The target is a bacterial protein of the TIGR00725 family. Its site combines a largely hydrophobic stretch of β-strands with a neighbouring helix and loops that carry both nonpolar and charged side chains.

Target sequence: MTVQVAVCGPGECSDEDAAAARRVGELLAARGAVVICGGGGGVMTAVAAGARAAGGLVIGVWPGDSREGASPDLSATIVTGMGEARNAVIVRSADAVISVGGSWGTLSEVALAMRRGGIPVVALGGWRVVGAGGGDVPGVRHVATPEEAVAAALG

The starting design is a 68-residue minibinder: STIAENRAEMARILRRMASLAAQLGQFNYDSDFSPDEQRRLTALLRELVQKAVRFHLVRVARDALIAQ

Here is the predicted structure of the unmutated complex.
């Protein structure tokens, strides 16, 4: 079965985060993985562009009632009409989750991934969740490079 | 296959994807899933992704014919 990797990240991002997302997409495609994303801008469109440039497939899980507004780099779009609730679909469709950069929306997807459990959750940059005792909450693998992220996600 | 055949196949795939996507609303995402619910959701999502991939491949084939 083909490995499906969700890549999450802010809809607006720095050039550095866009470049990292693009590289993650390229590496995932080279490994034969299908990229799942939210279909919007920022990290989502950057990862789509990278995967497509490497000949890979990118499936968008779109919150709206039609595909209008979805990234042009998607191979196909699943139109859900679920709004933000589609984040649960993104996460549950995945064999691994990589986040690039940070936002409240990206954090919500990481949290959903951690709650479902049973798959690698890898953060390339972005936010860290710290418990009341001061340490990082366990389970999210924090990495520094796209290469590390893809290696951690795919094992 | 012709341009018209590929367009018809794309429409059929989109209708199937819409039907599968509508089934996503049958799940309560606010609670933990039973093992049966998890298996059903996983199967639904894998079929959705498979249909999305097939849609893309048919679209590429149609676009190649249009470009001739």
């Amino acid at each position: 079965m083909t490995v499906q990797v969700a890549v999450c990240g802010p809809g607006e991002c720095s050039d550095e985060d866009a470049a990292a997302a693009r590289r993650v997409g390229e590496l995932l495609a080279a490994r034969g993985a299908v990229v799942i994303c939210g279909g919007g801008g920022g990290v989502m469109t950057a990862v789509a562009a990278g995967a497509r440039a490497a000949g890979g497939l990118v499936i968008g899980v779109w919150p709206g009632d039609s595909r209008e507004g979805a990234s042009p780099d998607l191979s196909a779009t699943i139109v859900t009409g679920m709004g933000e609730a589609r984040n649960a679909v993104i996460v549950r469709s995945a064999d691994a989750v990589i986040s690039v950069g940070g936002s409240w929306g990206t954090l919500s997807e990481v949290a959903l991934a951690m709650r479902r459990g049973g798959i690698p959750v890898v953060a390339l940059g972005g936010w860290r969740v710290v418990g009341a005792g001061g340490g990082d909450v366990p389970g999210v693998r924090h990495v520094a490079t796209p290469e590390e992220a893809v290696a951690a996600a795919l094992g | 296959s012709t341009i018209a055949e590929n367009r018809a196949e794309m429409a059929r795939i989109l209708r199937r994807m819409a039907s599968l996507a509508a089934q996503l609303g049958q799940f309560n995402y606010d609670s933990d899933f039973s093992p049966d619910e998890q298996r059903r959701l996983t199967a639904l999502l894998r079929e959705l992704v498979q249909k999305a991939v097939r849609f893309h491949l048919v679209r590429v084939a149609r676009d190649a014919l249009i470009a001739q």

The binder meets the site with two helices and the loop between them. Each trial makes one swap in the incumbent, the best design so far. All structures and outcomes are computed rather than measured, resting on models of each complex and an assessment of their interfaces.

The first trial changes leucine 48 to lysine in the binder's second helix, where the leucine rests against target Ile78. Predicted affinity falls sharply. The variant has no reliable placement on the target, probably because a charged group is costly to bury against isoleucine.

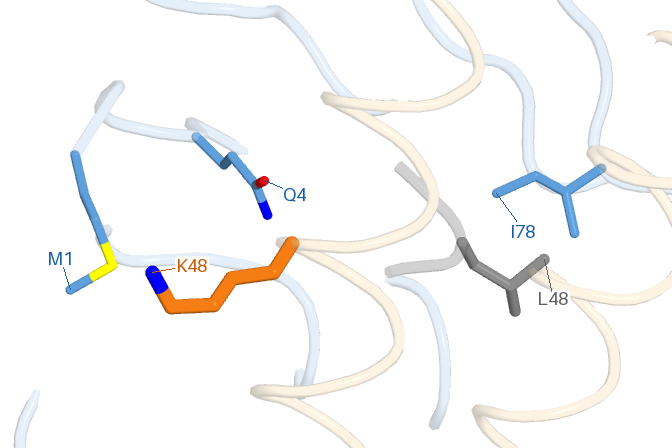
Leucine 48 to lysine is overlaid on the incumbent's pose, with the old side chain gray, the new one orange, and target Met1, Gln4 and Ile78 blue. Each close-up shows one of several predicted models, with close polar atoms joined by dashes; the discussion ignores those that don't recur across predictions.

Further along that helix, arginine 59 to methionine replaces a residue that hydrogen-bonds to the backbone of target Ser75 but lies near the like-charged target Arg67. The modelled interaction gets much weaker, and the pose becomes uncertain. Methionine's side chain cannot donate a hydrogen bond, a loss that may outweigh any relief from repulsion.

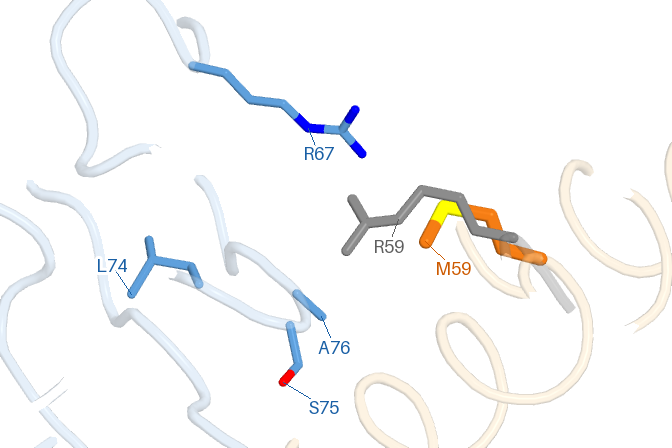
Arginine 59 to methionine is shown with target Arg67, Leu74, Ser75 and Ala76.

In the binder's loop, tyrosine 29 to glutamate replaces a ring that touches target Met82 and Ala88. This variant is predicted to bind far worse. No dependable pose emerges; a carboxylate is presumably a poor substitute for an aromatic ring on this nonpolar patch.

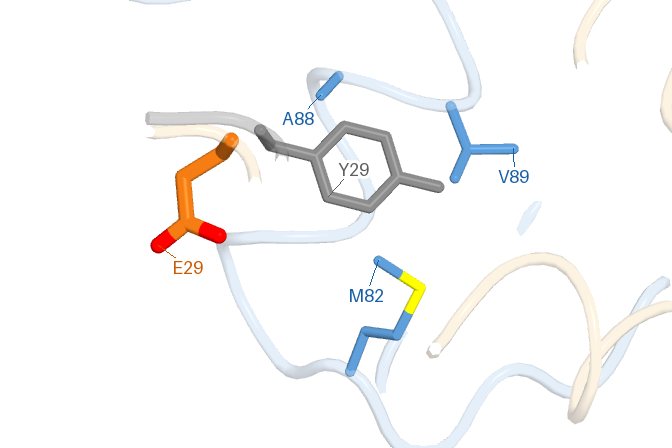
Tyrosine 29 to glutamate is overlaid on the incumbent's pose beside target Met82, Ala88 and Val89.

Valine 49 to leucine enlarges a second-helix residue lying against target Gln4 and Ile36. Predicted affinity falls, and the binder's position is unresolved. Since both side chains are hydrophobic, size or shape is the likely difficulty.

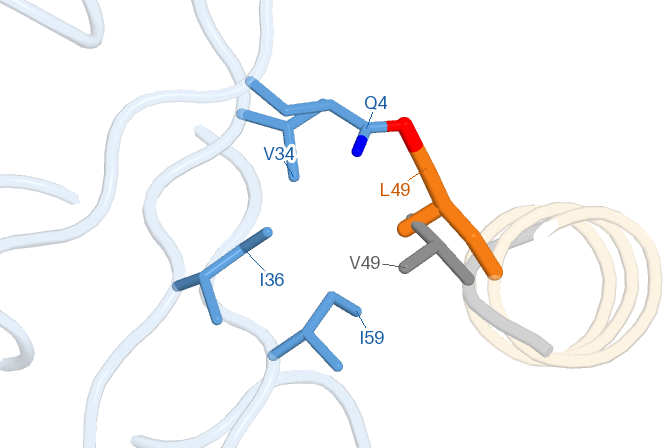
Valine 49 to leucine is shown with target Gln4, Val34, Ile36 and Ile59.

Near the start of the second helix, glutamine 38 to serine shortens a residue that hydrogen-bonds to target Arg92. The modelled interaction gets stronger, and the variant becomes the incumbent. Serine also bonds to Arg92, so the contacts alone do not explain the gain, although a shorter side chain may cost less to hold in place.

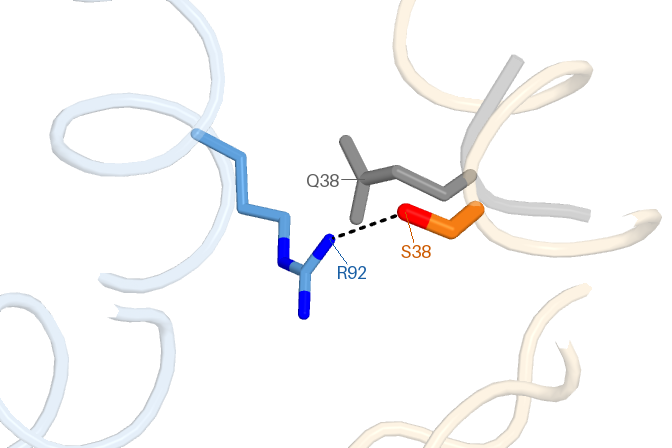
Glutamine 38 to serine is shown with target Arg92.

One turn along, leucine 41 to tyrosine alters a residue that leans on the same target arginine. Predicted affinity drops steeply. The model cannot place this variant with confidence, perhaps because the larger, rigid ring does not fit where leucine does.

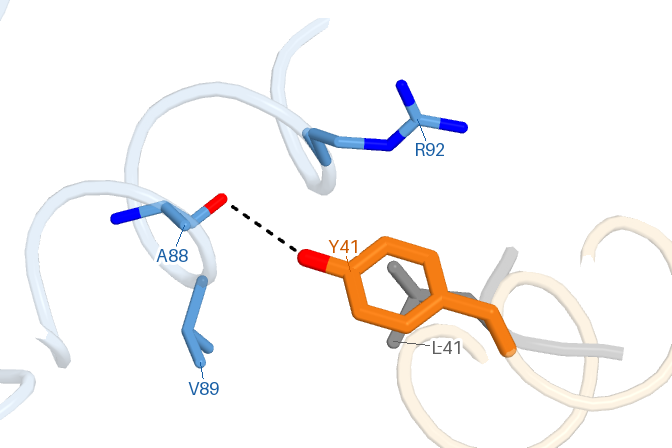
Leucine 41 to tyrosine is shown with target Ala88, Val89 and Arg92.

Serine 38 to tyrosine revisits the hydrogen bond to target Arg92. The result is a much weaker modelled interaction, without a trustworthy pose. Glutamine, serine and tyrosine can all form hydrogen bonds, which points to the ring's bulk as the likely problem.

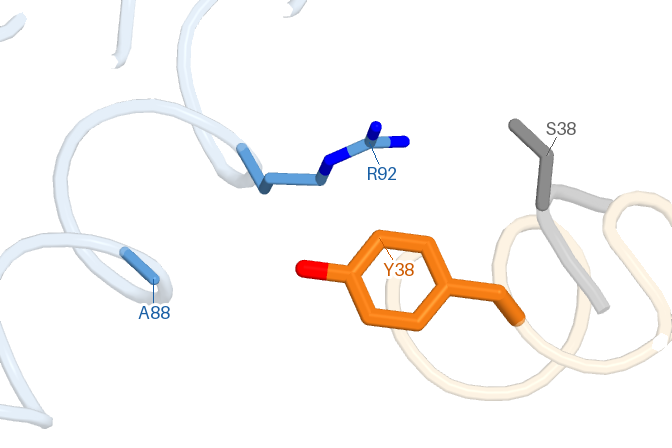
Serine 38 to tyrosine is overlaid on the incumbent's pose beside target Ala88 and Arg92.

On the binder's first helix, leucine 24 to phenylalanine changes a contact with target Met82 and Val89. The design is predicted to bind far worse, and its placement is doubtful. This patch may accommodate a branched aliphatic group more readily than a broad, flat ring.

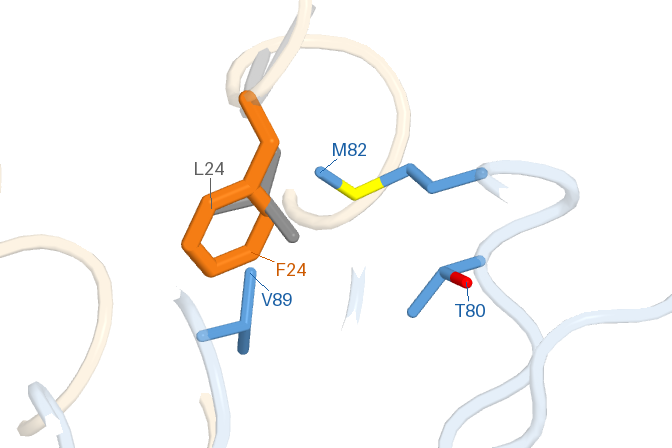
Leucine 24 to phenylalanine is overlaid on the incumbent's pose beside target Thr80, Met82 and Val89.

Arginine 46 to alanine trims a second-helix residue that forms a salt bridge with target Asp95. A large fall in predicted affinity follows. No clear arrangement of the complex remains, suggesting that the charge pair helps to anchor the helix.

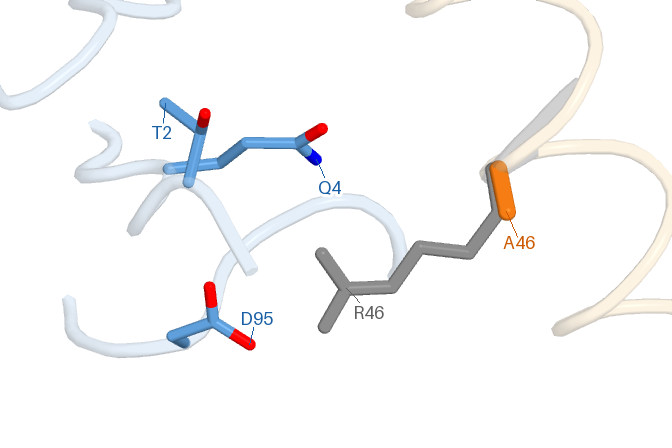
Arginine 46 to alanine is overlaid on the incumbent's pose beside target Thr2, Gln4 and Asp95.

Histidine 56 to tryptophan changes a second-helix residue that touches target Leu57 and Ser75 and hydrogen-bonds to the latter's backbone. The modelled interaction weakens greatly. Tryptophan touches both residues but lacks the hydrogen bond; elsewhere, binder Arg46 loses its salt bridge and binder Val49 parts from target Ile36. The larger ring may push the helix out of position.

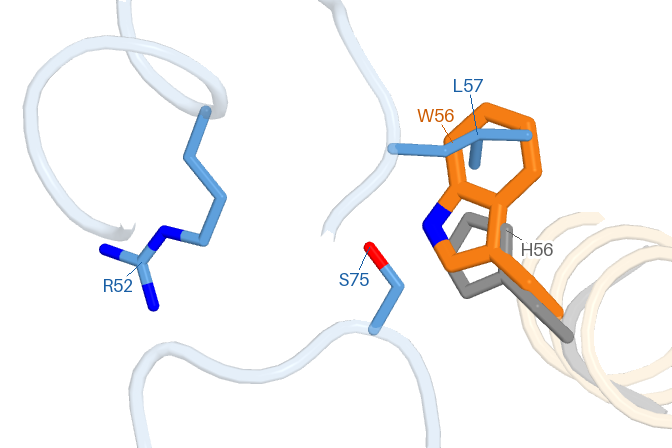
Histidine 56 to tryptophan is shown with target Arg52, Leu57 and Ser75.

Arginine 46 to valine puts a branched side chain in place of the partner of target Asp95. Predicted affinity falls far below the incumbent's, and the pose is unreliable. Neither valine nor alanine can pair with aspartate, so the missing charge plausibly explains both results.

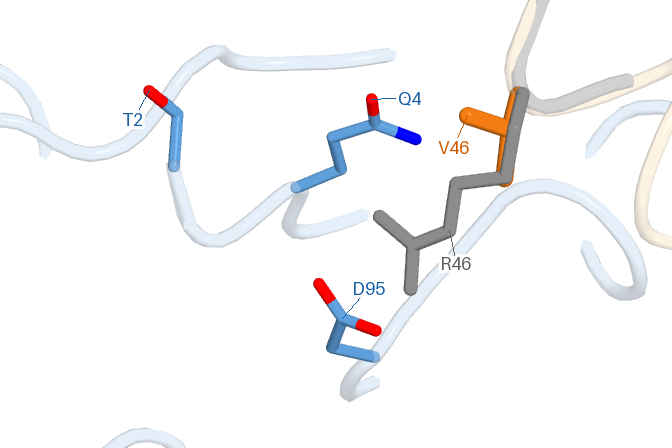
Arginine 46 to valine is overlaid on the incumbent's pose beside target Thr2, Gln4 and Asp95.

Leucine 48 to arginine returns to the contact with target Ile78. The variant is predicted to bind much worse and finds no convincing placement. As with lysine, a long hydrocarbon stem apparently cannot compensate for a charged tip in this hydrophobic setting.

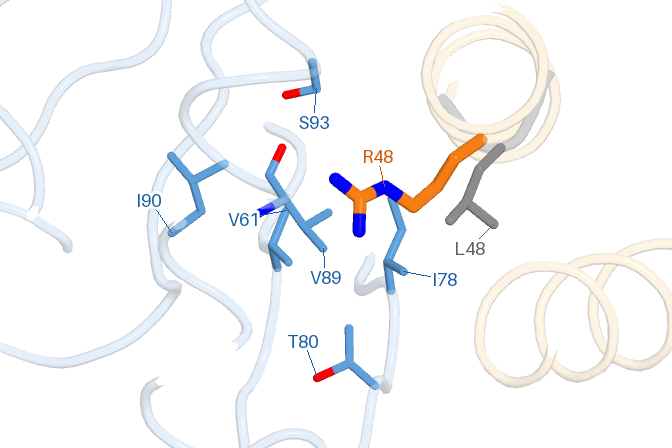
Leucine 48 to arginine is overlaid on the incumbent's pose among target residues including Ile78, Val89 and Ile90.

In the middle of the second helix, leucine 45 to serine replaces a residue lying against target Arg92 and Ser93. Predicted affinity rises sharply, and the swap joins Ser38 in the incumbent. Serine keeps both contacts and adds target Val89. The binder's Thr42 and the backbone of its Ser38 gain hydrogen bonds to target Arg92, while its Tyr29 reaches target Ala85. In exchange, binder Phe33 leaves target Arg92 and binder Val53 leaves target Leu57. The smaller residue probably lets the binder settle closer to the target helix.

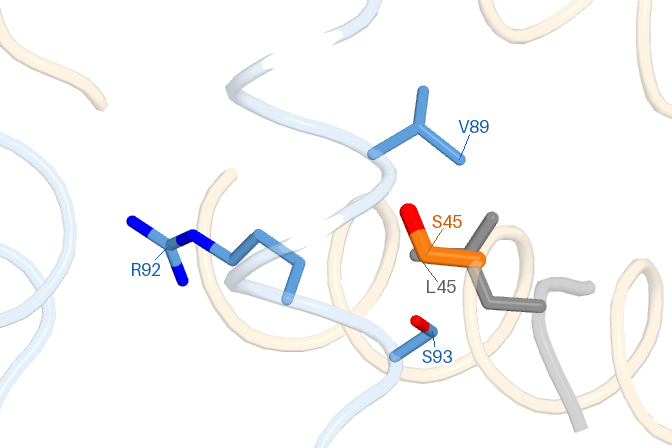
Leucine 45 to serine is shown with target Val89, Arg92 and Ser93.

Alanine 21 to isoleucine enlarges a first-helix residue that has no consistent contact with the target. The design is predicted to bind better, and this swap is also carried forward. Isoleucine reaches target Ile78 and Thr80, apparently filling space that alanine leaves open and extending the hydrophobic interface.

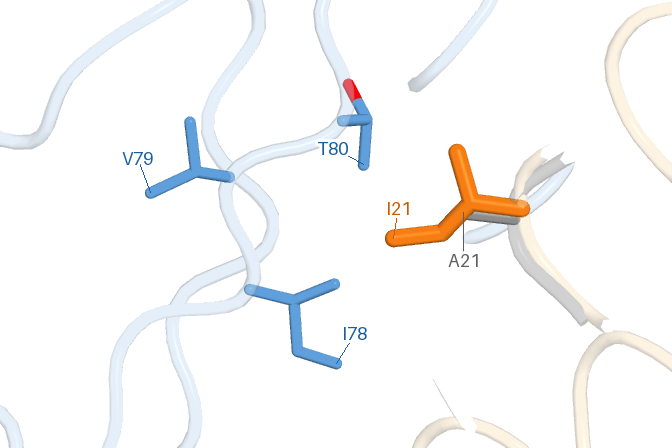
Alanine 21 to isoleucine is shown with target Ile78, Val79 and Thr80.

Serine 19 to glutamate changes another first-helix residue without a regular partner on the target. Predicted affinity is essentially unchanged, so the incumbent stays. Glutamate makes no lasting contact either, probably because the position faces away from the site.

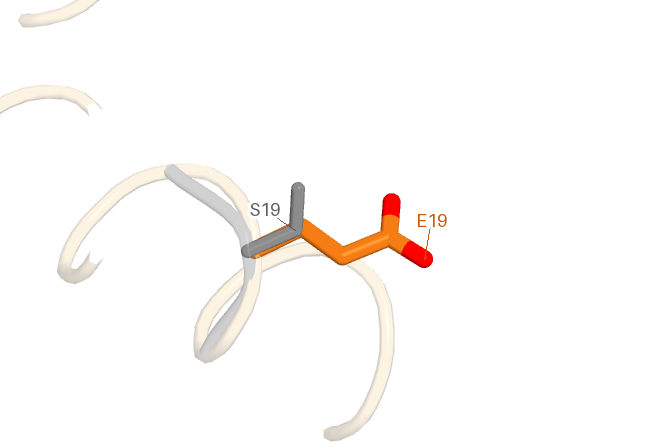
Serine 19 to glutamate is shown with no target residue near enough to draw.

Aspartate 32 to glutamate lengthens a loop residue that, in the incumbent, forms a salt bridge with target Arg115. The modelled interaction is about as strong as before, and aspartate is retained. Glutamate makes the same bridge, which suggests that the charge pair tolerates either length.

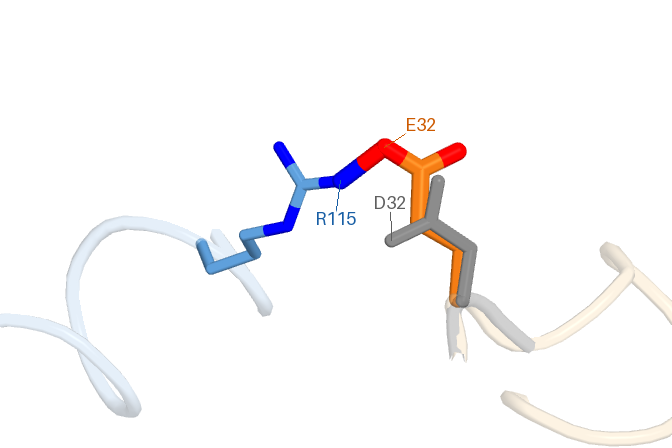
Aspartate 32 to glutamate is shown with target Arg115.

The best design of the series combines alanine 21 to isoleucine, glutamine 38 to serine and leucine 45 to serine, and is predicted to bind far better than the starting design, with a confidently modelled interface.

Its sequence is: STIAENRAEMARILRRMASLIAQLGQFNYDSDFSPDESRRLTALSRELVQKAVRFHLVRVARDALIAQ

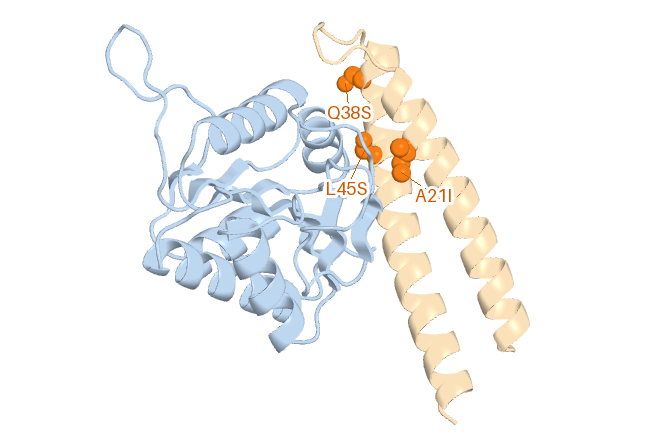
The final complex is shown with the target pale blue, the binder pale orange, and the changed side chains Ile21, Ser38 and Ser45 as orange spheres.

The predictions favor a binder with a closely fitted hydrophobic centre. Binder Met17, Ile21, Leu48 and Ala52 gather around target Ile78, with isoleucine preferred to alanine at 21, while binder Val49 and Val53 cover the adjacent strands. Binder Leu24 and Tyr29 supply an aliphatic side chain and an aromatic ring to the patch around target Met82. Facing target Arg92, small polar residues are favored: serine does best among those tried at binder positions 38 and 45, alongside packing from Leu41 and a hydrogen bond from Thr42.

Around this centre, the models favor keeping the polar anchors. Binder Arg46 pairs with target Asp95, binder His56 and Arg59 hydrogen-bond to the backbone of target Ser75, and either acidic residue at binder position 32 pairs with target Arg115. The predictions disfavor positive charge at binder position 48, glutamate at 29, and nonpolar replacements for the arginines at 46 and 59. They also disfavor enlarging residues that already meet the target, whether with leucine at 49 or bulky aromatics at 24, 38, 41 and 56. Added bulk raises predicted affinity only at 21, where the original side chain falls short of the target.